A single isoleucine, on a helix of the VRR-NUC domain-containing protein from Burkholderia, sits at the middle of the site we are looking at. Beside that helix lie aromatic residues on strands, and beyond them a second helix carrying an arginine. Our binder is a nanobody. Its structures are computed, and every verdict on binding comes from a calculated score, with no experiment behind it.

Here is the target: MSATPEGKIKAKVKLLLKAFNVYQHWPVLRGEGSPTLDCNACAGGYYFTIETKAEGKRPTARQQITMGEARAAGAFVFVVSDDESLLRLKCYLEILLAPDFRGA

And here is the starting design: EVQLLESGGGEVQPGGSLRLSCAASGFTYDDYILSWYRQAPGKQREWVSVIKPGDRTHYAESVKGRFTISRDNAKNTLYLQMSSLRAEDTAVYYCVRLDEYTEGGYRYPSLYWGQGTLVTVKP

We number straight along each chain, without an antibody scheme. The central isoleucine is the target's Ile95, ringed by the binder's Ile33, Ser35, Tyr37 and Leu98. CDR2 meets the end of its helix, while CDR3 reaches across target Phe76 to Arg71. Each substitution is made in the best design so far and judged against it.

We begin in CDR3 with Y108V, replacing a tyrosine that rests against the target's Arg71. By the score the two designs are about level, so we keep the starting one. The valine variant cannot be placed on the target with confidence, which leaves no contacts to explain the tie.

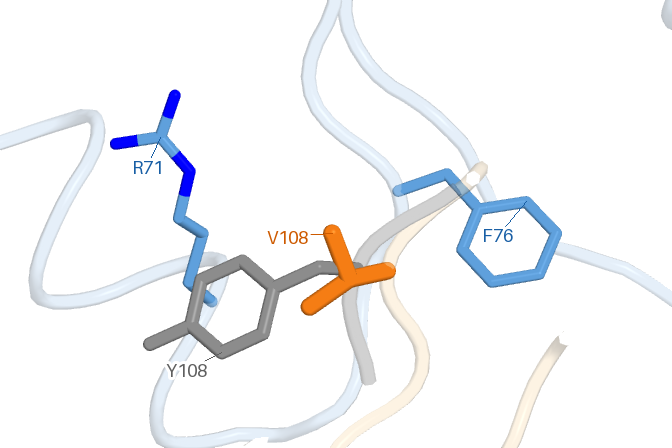
Y108V is shown near Arg71 and Phe76, with the old side chain gray, the new one orange and the target's residues blue. The close-ups each come from a single predicted structure, whose polar contacts are dashed; only those that persist from model to model count as bonds in the text.

L111E changes a CDR3 leucine that touches Cys91 on the target's central helix. This design is inferior by the score. It has no reliable pose, but a plausible reason is the cost of drawing a charged carboxylate out of water and onto a largely nonpolar surface.

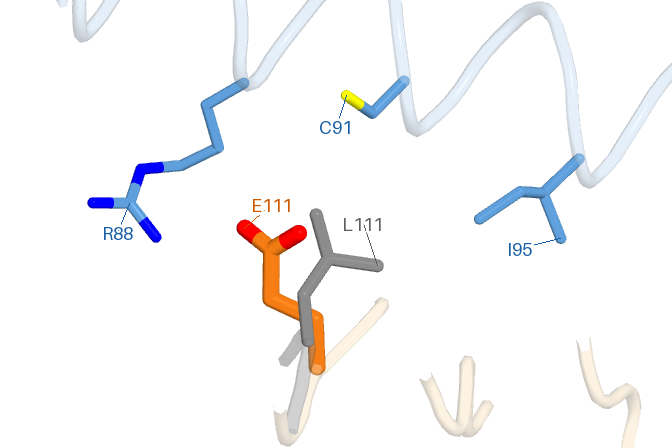
L111E, laid onto the earlier design's pose, appears with target Arg88, Cys91 and Ile95.

P109M alters a CDR3 proline lying against three target aromatics, Phe76, Phe78 and Tyr92. The result is far superior by the score and becomes the best design so far. Methionine keeps all three contacts, reaches target Leu96, and hydrogen bonds through its backbone to Tyr92. Nearby, binder Arg107 gains a backbone-to-backbone hydrogen bond with target Arg71. The longer side chain probably fills the hydrophobic patch better, and removing proline's ring may also let the loop settle.

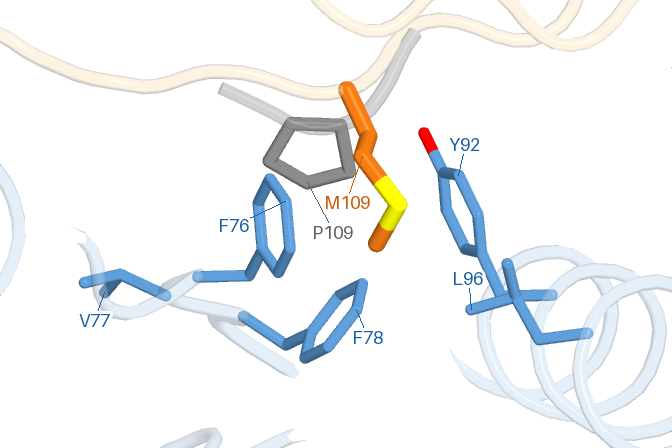
P109M is shown among target Phe76, Phe78, Tyr92 and Leu96.

With Met109 carried forward, V96I enlarges a binder valine at the base of CDR3 that only grazes target Ile95. By the score, this is inferior. Isoleucine makes no more of that contact, but things shift elsewhere. Binder Arg45 gains a backbone hydrogen bond to target Lys90 and binder Trp113 meets target Leu87, while the binder's Trp47, Lys52 and His58 all lose their contacts with target Ala98. That looks like a poor trade for the grip on the helix end.

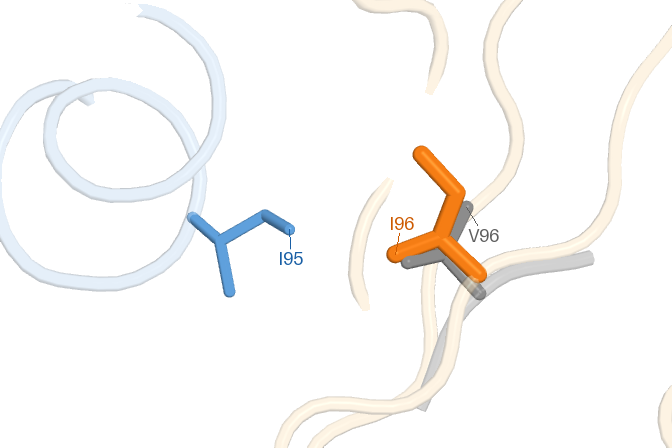
V96I is shown beside target Ile95.

Y108D puts an aspartate where the binder's tyrosine lies against target Arg71. The design comes out inferior by the score. Despite its opposite charge, aspartate hardly reaches the arginine, and the backbone bond between binder Arg107 and Arg71 disappears. The broad ring may help hold this stretch of loop in position.

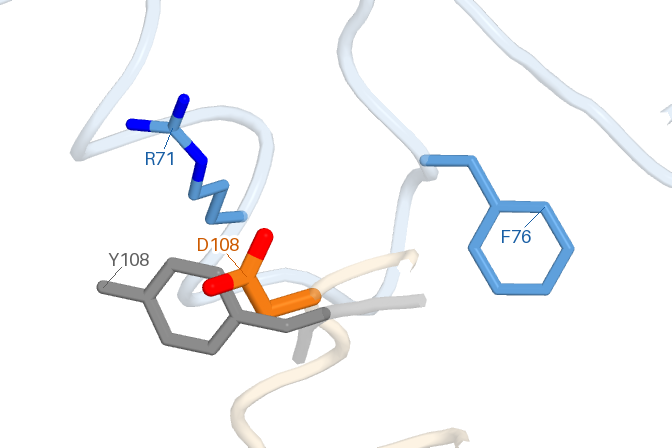
Y108D appears with target Arg71 and Phe76.

M109V replaces the methionine that contacts target Phe76, Phe78, Tyr92 and Leu96. The score marks it inferior. Valine touches only Phe76 and Tyr92, and the hydrogen bonds from the loop's backbone to Tyr92 and Arg71 are both gone. Simply being free of proline seems insufficient here, and reach probably matters.

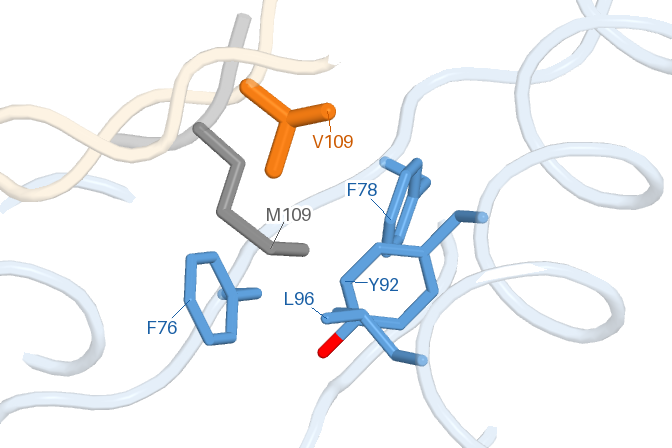
M109V is drawn with target Phe76, Phe78, Tyr92 and Leu96.

L111T returns to the binder's Leu111, which in the best design so far leans on target Tyr92. This one is far inferior by the score, and its placement is uncertain. Threonine is shorter and more polar, so it likely covers the helix surface less well.

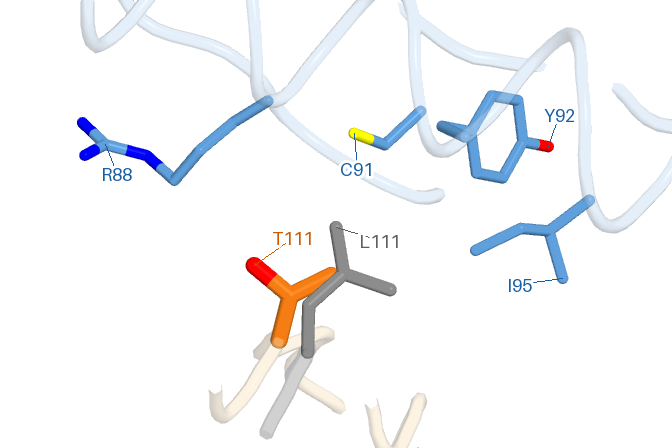
L111T is shown with target Arg88, Cys91, Tyr92 and Ile95.

Over in CDR2, K52W replaces a lysine that hydrogen bonds to the backbone of target Leu96 and Ala98. The design is far inferior by the score, with no dependable pose. A helix ends in exposed carbonyl oxygens that suit a flexible, positively charged donor, and a bulky indole presumably cannot serve them in the same way.

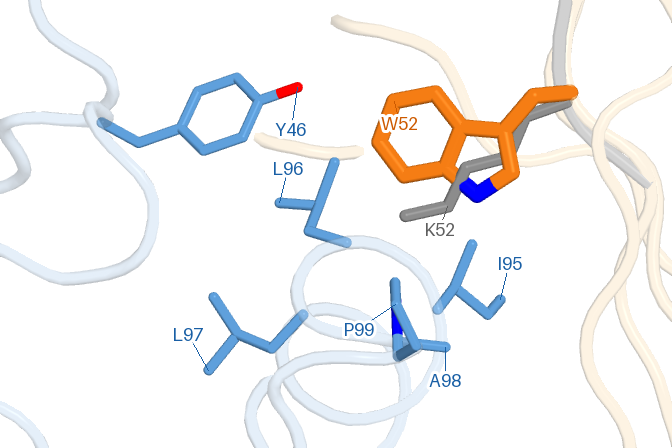
K52W, laid onto the earlier design's pose, appears with target Tyr46 and Ile95 through Pro99.

Y108I exchanges the tyrosine against target Arg71 for isoleucine. By the score it is far inferior, and the model settles on no trustworthy arrangement. A branched side chain may be a poor stand-in for a flat ring. Valine made little difference, but that was in the starting design, so the ring may matter more once Met109 is present.

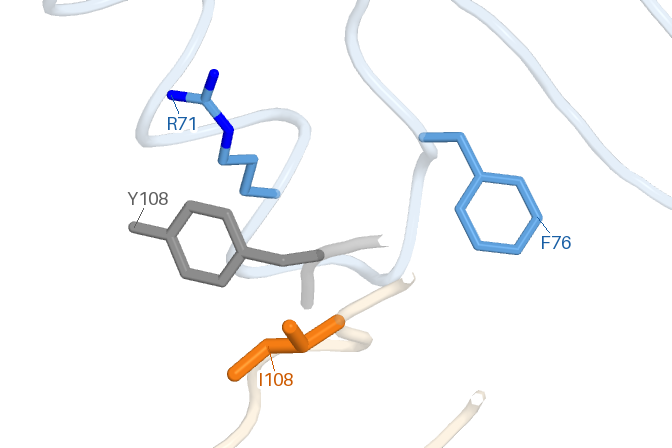
Y108I is drawn near target Arg71 and Phe76.

R107A trims a CDR3 arginine that lies over target Gly74 and Phe76, hydrogen bonds to the Gly74 backbone, and pairs its own backbone with that of Arg71. The outcome is far inferior by the score. We have no reliable pose to inspect. Alanine could in principle keep the backbone pairing, which suggests that the arginine side chain itself helps anchor the loop.

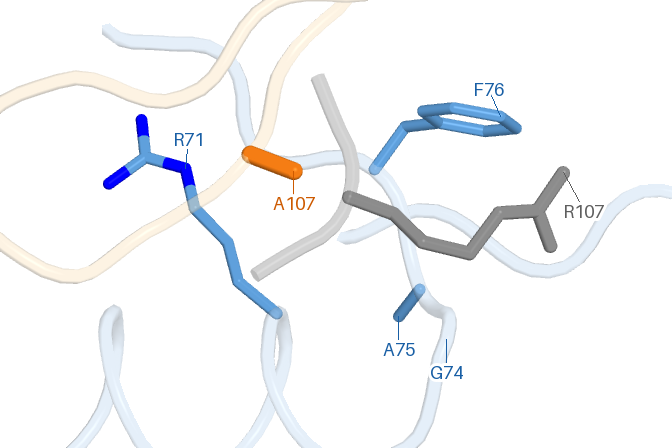
R107A, laid onto the earlier design's pose, appears with target Arg71, Gly74, Ala75 and Phe76.

L111N swaps the leucine on target Tyr92 for an amide of similar size. This design, too, is far inferior by the score and cannot be positioned with confidence. Glutamate, threonine and asparagine differ in shape and charge, so the simplest reading is that this position needs leucine's nonpolar surface.

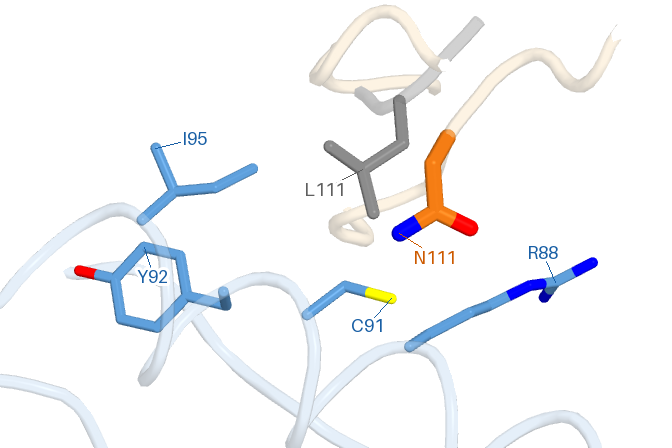
L111N is drawn alongside target Arg88, Cys91, Tyr92 and Ile95.

In CDR1, S35F places a phenyl ring where a small serine touches target Ile95. The score rates it far inferior, and no convincing complex emerges. Although the isoleucine is hydrophobic, binder residues already surround it, and there is probably no room for a ring.

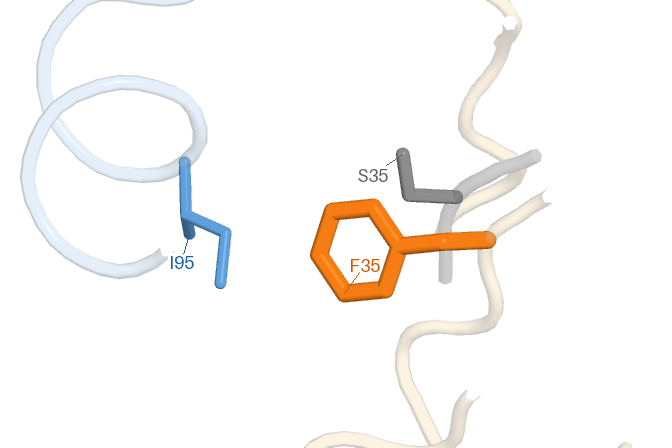
S35F is shown next to target Ile95.

L98I changes the CDR3 leucine that nestles against target Tyr92, Ile95 and Leu96. It proves far inferior by the score. With the pose unresolved, contacts cannot tell us why. The two residues are isomers, so we suspect shape: branching closer to the backbone may spoil a close fit.

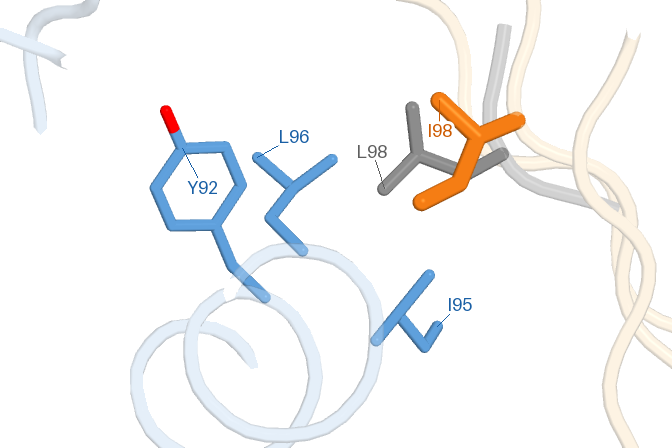
L98I appears among target Tyr92, Ile95 and Leu96.

H58W enlarges a CDR2 histidine resting on target Ala98 and Pro99. The score is essentially unchanged, and histidine stays. Tryptophan keeps both contacts and adds target Asp100, but binder Lys52 loses its hydrogen bond to the Ala98 backbone. The gain and the loss may roughly cancel.

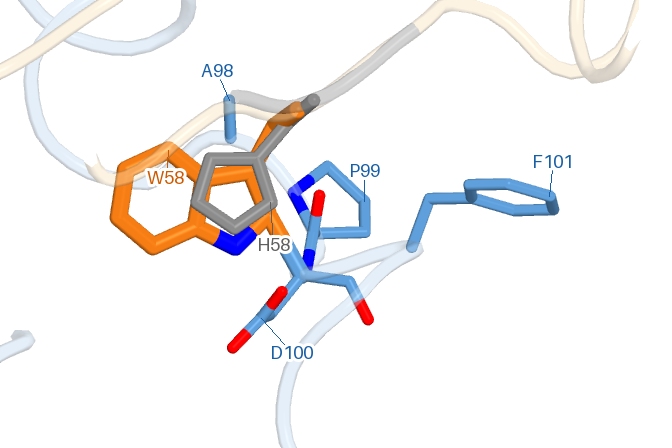
H58W is shown with target Ala98, Pro99, Asp100 and Phe101.

V50F alters a CDR2 valine that just brushes target Ile95 and Ala98. By the score the design is far inferior, and its pose is in doubt. A light contact need not mean an empty pocket, and phenylalanine likely crowds the helix here.

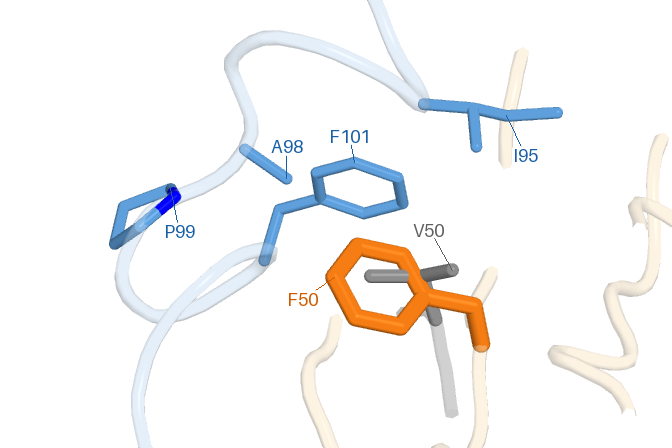
V50F is drawn with target Ile95, Ala98, Pro99 and Phe101.

K52R revisits the lysine bonded to the backbone of target Leu96 and Ala98. The designs are about equal by the score, so lysine remains. Arginine preserves both bonds and adds one to the backbone of target Ile95, to no evident advantage. Taken with the tryptophan result, this suggests that a long, positively charged donor is what counts.

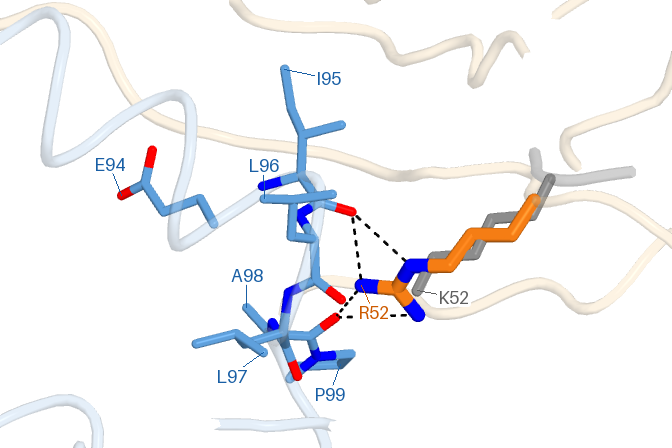
K52R appears beside the target stretch from Glu94 to Pro99.

Y106Q replaces a CDR3 tyrosine lying against Gly68, Arg71 and Ala72 on the target's second helix. This design is superior by the score and becomes the best design so far. Glutamine touches the same residues, so the contacts do not explain the gain. Perhaps a slimmer, flexible polar side chain sits more easily at this edge of the site.

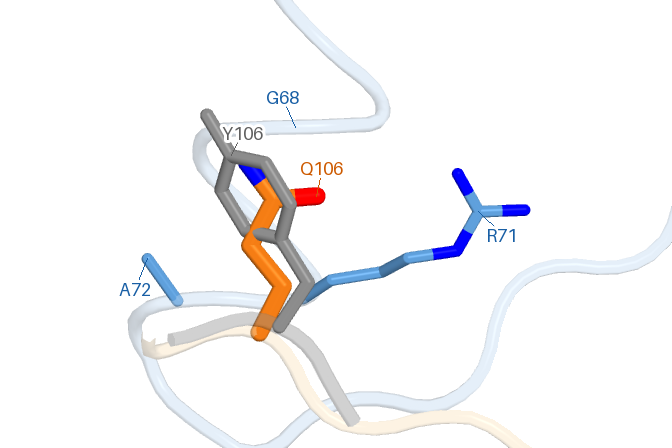
Y106Q is shown against target Gly68, Arg71 and Ala72.

With Gln106 and Met109 in place, E100M changes a CDR3 glutamate that touches target Phe76. The result is superior by the score, and we keep it. Methionine holds on to Phe76 and also reaches target Tyr46, although binder Arg107 gives up its hydrogen bond to the target's Gly74 backbone. A nonpolar chain probably suits these aromatic rings better than a carboxylate does.

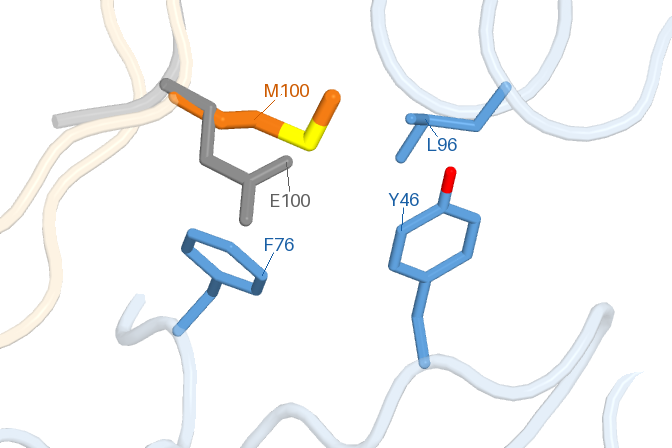
E100M is drawn with target Tyr46, Phe76 and Leu96.

The best design overall therefore carries P109M, Y106Q and E100M, all in CDR3. It is far superior to the starting design by the score, and its interface is predicted with confidence.

Here is its sequence: EVQLLESGGGEVQPGGSLRLSCAASGFTYDDYILSWYRQAPGKQREWVSVIKPGDRTHYAESVKGRFTISRDNAKNTLYLQMSSLRAEDTAVYYCVRLDMYTEGGQRYMSLYWGQGTLVTVKP

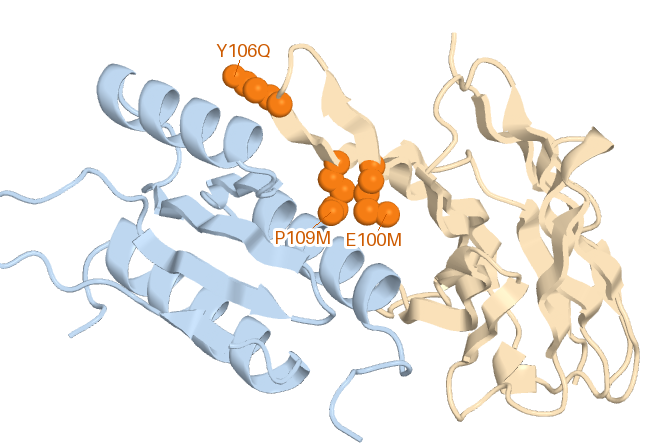
The whole final complex is shown with the target pale blue, the binder pale orange and the side chains that differ from the start as orange spheres.

So what does this target want from a binder? Around its Ile95, the predictions favor a close fit from the binder's Ile33, Ser35, Tyr37 and Leu98, with Tyr37 also hydrogen bonding to target Cys91 and Glu94. The binder's Trp47, Leu111 and Trp113 cover more of that helix. At the helix end, they favor lysine or arginine at binder position 52 to meet the target's backbone, with histidine or tryptophan at 58.

Over the target's aromatic patch, predicted binding is best with long, flexible, nonpolar side chains, here methionines at binder positions 109 and 100. Near target Arg71, the favored binder residues are glutamine at 106, arginine at 107 and tyrosine at 108, with the loop's backbone paired to the target's.

The predictions argue against large rings at binder positions 35, 50 and 52, isoleucine at 96 or 98, aspartate or isoleucine at 108, short side chains at 107 or 109, and polar ones at 111. They favor preserving the snug fit on the central helix while giving CDR3 the hydrophobic reach to cover the aromatic rings beside it.